User: My target is a magnesium chelatase domain-containing protein from Bacilli, possibly just one domain.

Target: KPTDVIIGEVGLTGEVRRVSRIEQRVMEAAKLGFKRAIIPERNIGGWNPPDDIEIIGVKNVAEALHKTLGG

Starting nanobody: EVQLVESGGGLVQPGGSLRLSCTASGMIYRINSMGWYRQAPGNQRELAATINSRGVTDYADSVKGRFTISRDKNTVYLQMNSLKPEDTAVYYCHLFDEIGEGYYLTYWGQGTQVTVSS

Predicted structure:
Amino acid sequence: KPTDVIIGEVGLTGEVRRVSRIEQRVMEAAKLGFKRAIIPERNIGGWNPPDDIEIIGVKNVAEALHKTLGG
Amino acid sequence: EVQLVESGGGLVQPGGSLRLSCTASGMIYRINSMGWYRQAPGNQRELAATINSRGVTDYADSVKGRFTISRDKNTVYLQMNSLKPEDTAVYYCHLFDEIGEGYYLTYWGQGTQVTVSS
């Protein structure tokens, strides 16, 4: 059962673009029990992530997949 | 629960061909992409080929022109031609499932061994 969730807007070539309301989306993921939220690196900063979920920034799906492999 | 079941691996001589298949089952919302990563002994798992929901493919440079990925609904295929000893690895099926607008989960299969030796 996955404990990592990827949040972002995925483009045709696999880019992971920034999304609106990132803080709310991450808080929702934490409430659902996910342990890591993998988000667009362009969404990093400017907000306070919950303590109970790890935040990892990525540029594209390939990076996201690499982060989940270490898991 | 989502499960990925790979098949089609085996032992083949250099220059030979194999066709891998992988079927995703369970509670799948919307497939964003499927594909294969491979892992040789002592190495990290690396991309071999992927195909997204719009049919856009991506291949590792080392397999371009030799491998062809295709998809039919929840099943993805990898046609591997002109196989080389360097292609020896465990091939893992991968699913990138969109479970909500902008929310994705990743799943991995158990792997299928491909061995290319003379």
């Amino acid at each position: 059962k996955p404990t990592d969730v990827i949040i972002g807007e995925v483009g045709l070539t696999g880019e992971v673009r920034r999304v609106s309301r990132i803080e709310q989306r991450v808080m929702e993921a934490a409430k659902l029990g996910f342990k890591r939220a993998i988000i667009p690196e362009r969404n990093i900063g400017g907000w306070n992530p919950p303590d109970d979920i790890e935040i990892i920034g990525v540029k594209n799906v390939a990076e996201a997949l690499h982060k989940t492999l270490g898991g | 629960e989502v499960q990925l079941v790979e098949s089609g691996g085996g032992l083949v001589q250099p220059g030979g061909s194999l066709r891998l298949s992988c079927t995703a089952s369970g509670m799948i919302y919307r497939i964003n992409s499927m594909g294969w990563y491979r892992q040789a002994p002592g190495n990290q798992r690396e991309l071999a080929a992927t195909i997204n929901s719009r049919g856009v493919t991506d291949y590792a440079d080392s397999v371009k022109g030799r491998f062809t990925i295709s998809r039919d609904k929840n099943t993805v295929y990898l046609q591997m031609n002109s196989l080389k000893p360097e292609d020896t690895a465990v091939y893992y099926c991968h699913l990138f499932d969109e479970i909500g607008e902008g929310y994705y989960l990743t799943y991995w299969g158990q792997g299928t061994q491909v061995t290319v030796s003379s």

Where is the site?

Model: It spans target strands and neighboring helices. The binder's CDR3 forms backbone hydrogen bonds with target I6 and G8, while its framework meets target L65 and L69. Numbering is sequential along each chain, with no antibody scheme. All structures here are modelled, and the binding effects are predicted from them rather than measured.

User: What do the binder replacements V56S and G102A do?

Model: Predicted binding is about unchanged, so the starting design stays. A102 keeps glycine's backbone hydrogen bond to target G8, and S56 gives up only a glancing contact with target L12. Binder N52 and R54 also leave L12, suggesting that it contributes little.

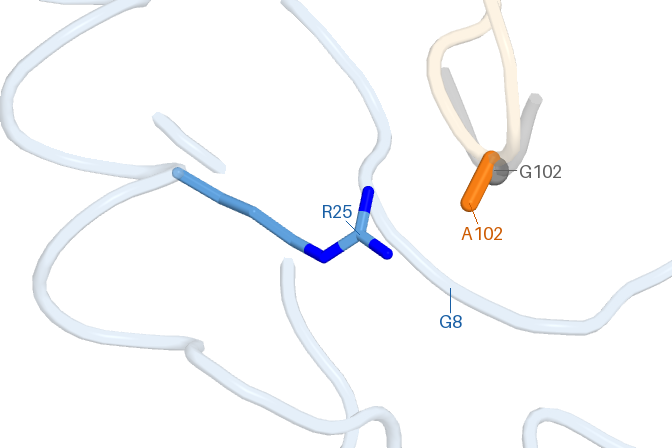
G102A near target G8 and R25, with the old side chain gray, the new one orange and target residues blue. Only one of the repeated predictions is pictured each time, with dashes for its possible hydrogen bonds; the text follows the consensus of the predictions, so the two can differ.

User: And Y104F with T106Y?

Model: This design is a poorer predicted binder and is set aside. F104 retains tyrosine's contacts with target I6 and V10. Threonine 106 rests against target L65, whereas Y106 also reaches I6 and hydrogen-bonds to D4 and T68. These added contacts don't explain the decline.

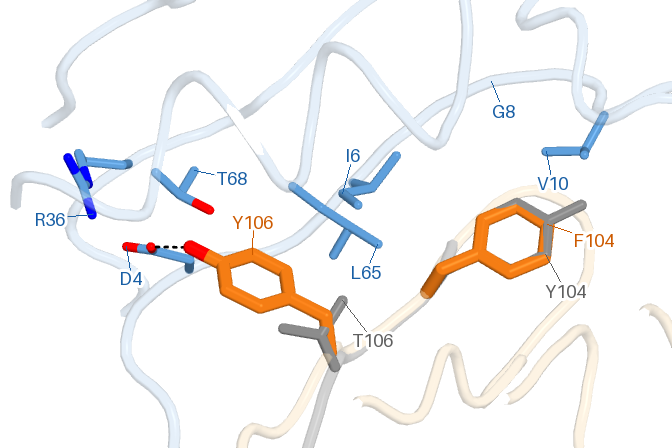
T106Y and Y104F near target D4, I6, V10, L65 and T68.

User: What about L105V?

Model: It is computed to be favorable, giving the best design so far. Valine keeps target P2 and F34 but loses V5. Binder I99 now meets F34, and binder Y103 gains a hydrogen bond to the backbone of target R25. The shorter side chain may let the loop settle closer.

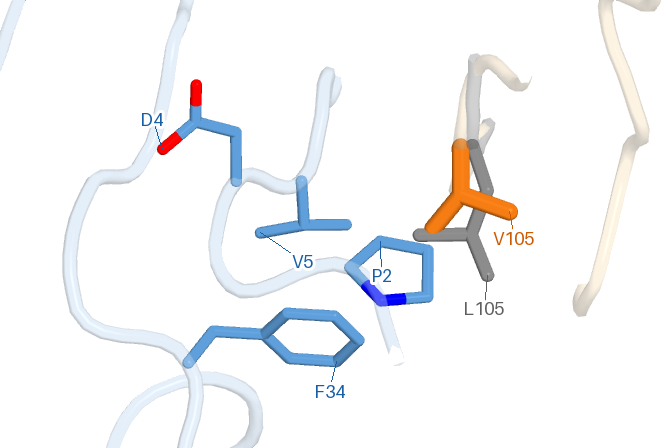
L105V among target P2, D4, V5 and F34.

User: Suppose that design takes R54K and Y107N.

Model: The pair is computed to be unfavorable and is dropped. Arginine only grazes target L12, and lysine has no lasting contact. N107 loses the tyrosine ring's contact with target P2, plausibly the greater cost, though neither replacement is isolated.

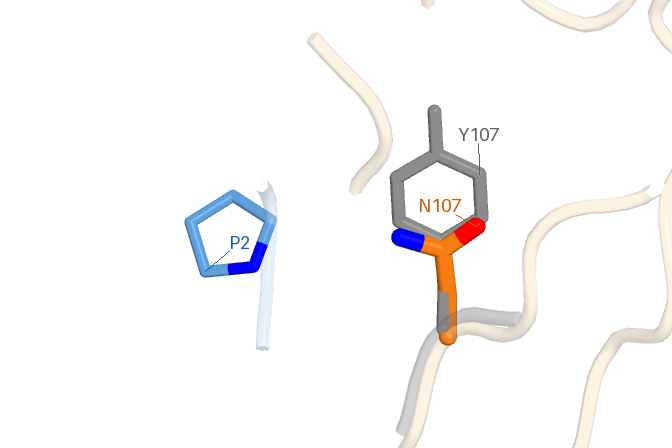
Y107N beside target P2.

User: How about R54V with Y103N?

Model: The result is a poorer predicted binder, so neither is kept. V54 sheds a marginal contact with L12. Y103 lies against target V5, I7 and R25 and hydrogen-bonds to E28 and the R25 backbone, while asparagine manages only a hydrogen bond to R25. Losing the ring's broad surface probably matters.

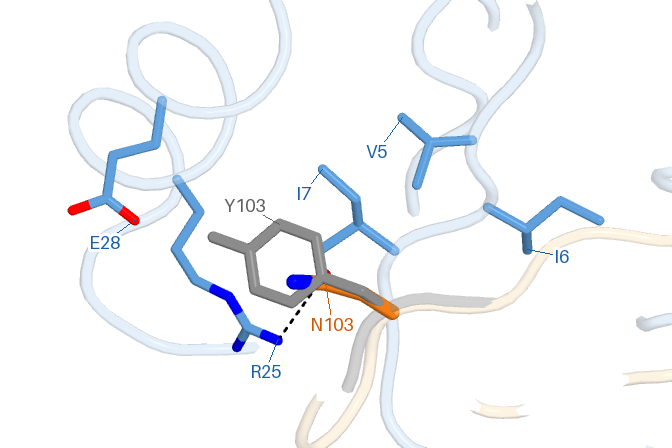
Y103N near target V5, I7, R25 and E28.

User: What happens with F96Y?

Model: It makes a far poorer predicted binder and is discarded. Phenylalanine covers target I6, V10 and V61, but tyrosine keeps only I6. Binder Y104 also loses its packing against I6 and V10. The added hydroxyl likely fits this nonpolar patch badly and disturbs its neighbors.

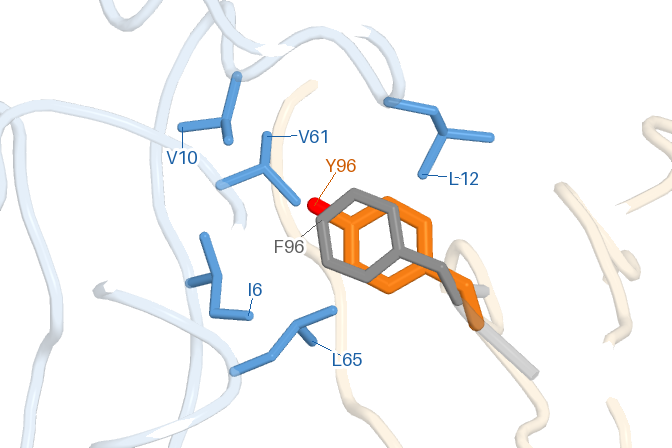
F96Y near target I6, V10, V61 and L65.

User: And F96L together with G102F?

Model: This is a better predicted binder and becomes the best design so far. L96 retains only target V61. F102 preserves the backbone bond to target G8 and lays a ring against G8, E9, V19 and R25, where glycine has no side chain to offer. That plausibly outweighs the reduced contact at 96, although the replacements come together.

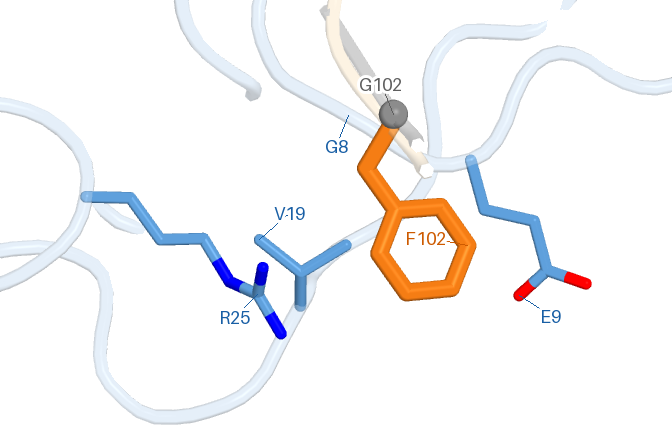
G102F beside target G8, E9, V19 and R25.

User: What if we add R54Y, G100A and F102Y?

Model: The set is computed to be roughly neutral and isn't adopted. Y54 touches target L12 as arginine does, and position 100 stays clear of the target. Y102 reproduces phenylalanine's contacts, so a hydroxyl seems tolerated there.

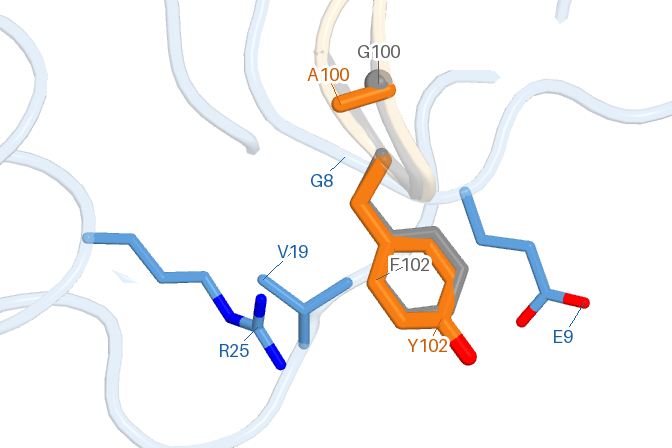
F102Y and G100A, with target G8, E9, V19 and R25.

User: What about Y29H and V56I?

Model: Predicted binding hardly moves, and the best design so far stands. Neither residue at 29, in CDR1, engages the target consistently. I56 sits more fully against target L12 than valine does, with no evident benefit.

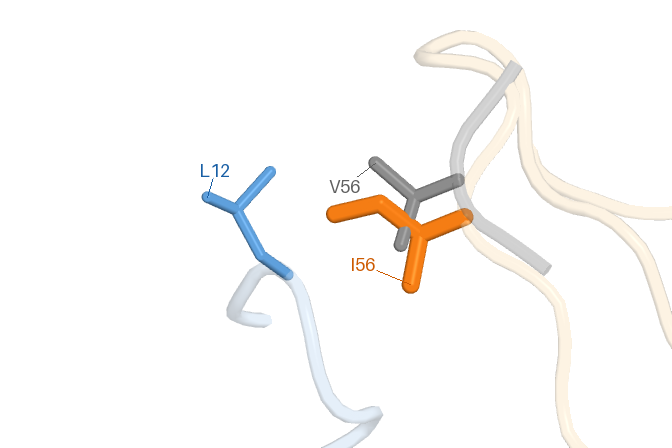
V56I beside target L12.

User: How does F102Y do with V105W?

Model: The combination is computed to be strongly unfavorable and is dropped. Y102 loses target R25. W105 adds target K1 and V5 to valine's P2 and F34, but binder I99 leaves F34 and Y103 loses its bond to the R25 backbone. Since F102Y appears tolerated earlier, I suspect that bulky tryptophan displaces the loop.

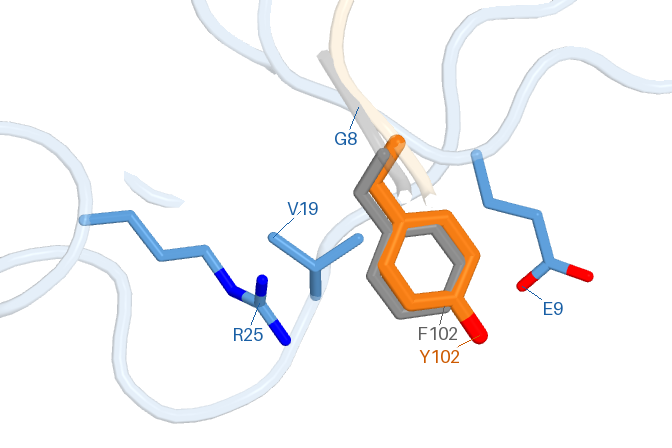
F102Y near target G8, E9, V19 and R25.

User: And Y103Q with V105W?

Model: This design is a much poorer predicted binder, and neither carries forward. Glutamine merely brushes target V5, I6 and I7, losing tyrosine's hydrogen bonds. W105 again adds V5 while binder I99 leaves F34. A new salt bridge from binder E101 to target R25 doesn't compensate, and either replacement could be responsible.

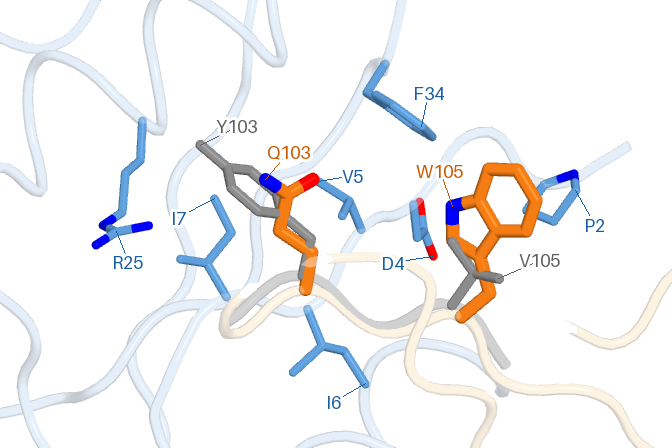
V105W and Y103Q near target P2, V5, I7, R25 and F34.

User: What do V56I, L96W and T106V give?

Model: They give a better predicted binder, now the best design so far. Where leucine meets only target V61, W96 also reaches I6, A64 and L65. V106 swaps threonine's hydroxyl for a methyl, keeping L65 and adding T68. Binder Y37 shifts from L65 to target H66 and L69, hydrogen-bonding to H66. I56 makes no lasting contact, so fuller nonpolar coverage by 96 and 106 is the likely source, with their shares unknown.

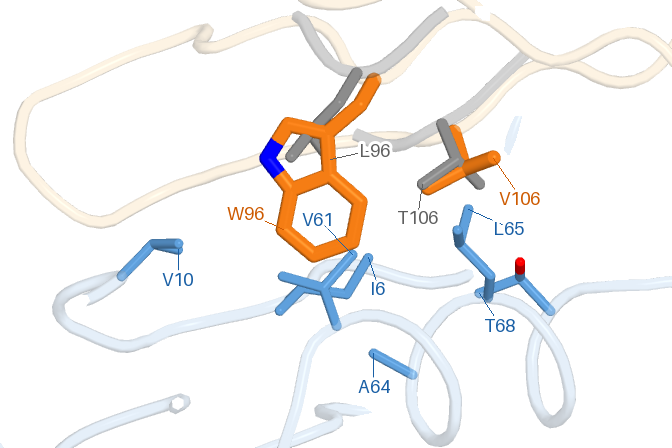
L96W and T106V among target I6, V61, A64, L65 and T68.

User: From there, what about Y103V and V106A?

Model: Together they are computed to be very unfavorable and aren't retained. V103 only skims target V5 and I6, without tyrosine's hydrogen bonds to R25 and E28. A106 keeps T68 but loses L65, and binder Y37 leaves H66. Both smaller side chains probably leave target surface uncovered.

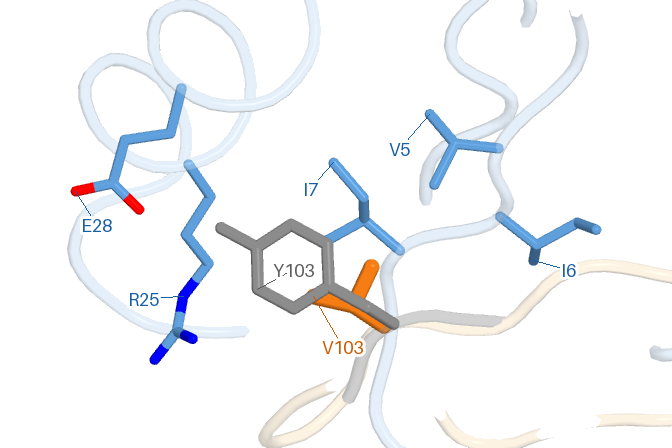
Y103V near target V5, I6, I7, R25 and E28.

User: What does Y104F do alone?

Model: It yields a poorer predicted binder, so tyrosine stays. Phenylalanine preserves the backbone bond to target I6 and the packing against I6 and V10. It lacks the hydrogen bond that Y104 makes to the G8 backbone in this design, suggesting that the hydroxyl is useful. Binder Y37 also loses H66.

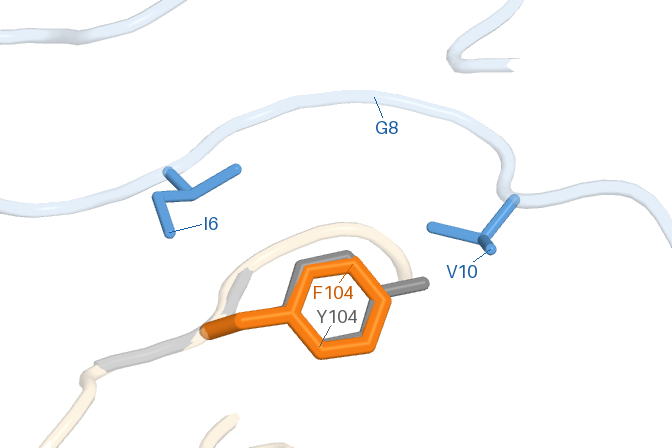
Y104F beside target I6, G8 and V10.

User: And W96L, F102G and V105L?

Model: This return to earlier residues is computed to be unfavorable and is set aside. L96 holds only target V61, and G102 keeps its backbone bond but loses the packing against G8, E9 and V19. L105 regains V5. Reduced coverage plausibly contributes, but the effects can't be separated.

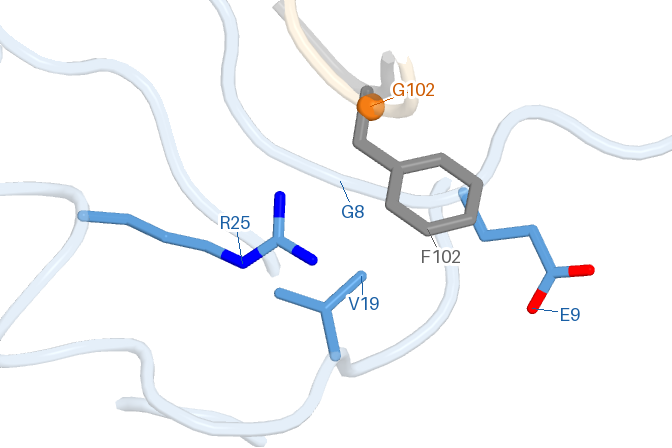
F102G near target G8, E9, V19 and R25.

User: What about F102G with Y104I?

Model: The design is a far poorer predicted binder and isn't kept. The backbone bonds to target G8 and I6 survive, but the packing from both rings disappears, as does Y104's hydrogen bond to G8. Backbone pairing alone seems unable to make up for them.

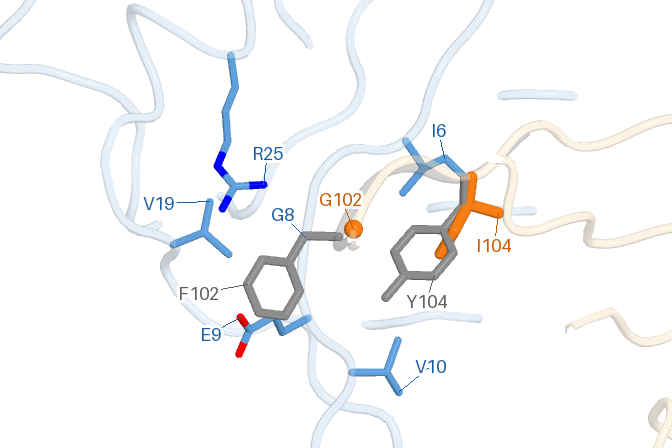
F102G and Y104I near target I6, G8, E9, V10 and V19.

User: Which design is best overall?

Model: The one carrying V56I, F96W, G102F, V105 in place of leucine, and T106V. It is a far better predicted binder than the start, with a confidently modelled interface.

Final sequence: EVQLVESGGGLVQPGGSLRLSCTASGMIYRINSMGWYRQAPGNQRELAATINSRGITDYADSVKGRFTISRDKNTVYLQMNSLKPEDTAVYYCHLWDEIGEFYYVVYWGQGTQVTVSS

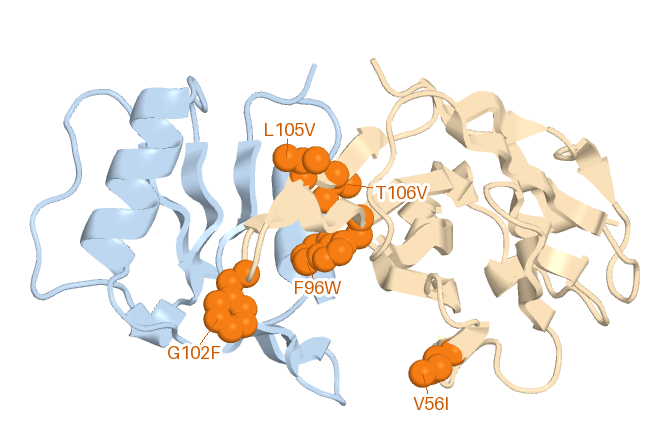
The whole final complex, with the target pale blue, the binder pale orange and side chains that differ from the start as orange spheres.

User: So what does this target want from a binder?

Model: The predictions favor a CDR3 that pairs its backbone with target I6 and G8 and covers the surrounding nonpolar surface. They favor tryptophan at binder 96 against target V61, A64 and L65, and an aromatic ring at 102 near E9 and V19. Tyrosine suits 103 and 104, combining packing with hydrogen bonds. Compact valine suits 105 beside P2 and F34, and apparently 106 beside L65 and T68. Binder Y107 covers P2, while framework Y37, R45 and W108 meet the target helix around H66. CDR2 contacts with L12 seem to matter little.

The predictions argue against tyrosine at 96, removing the hydroxyl at 104, and probably tryptophan at 105 or losing the rings at 102, 103, 104 and 107.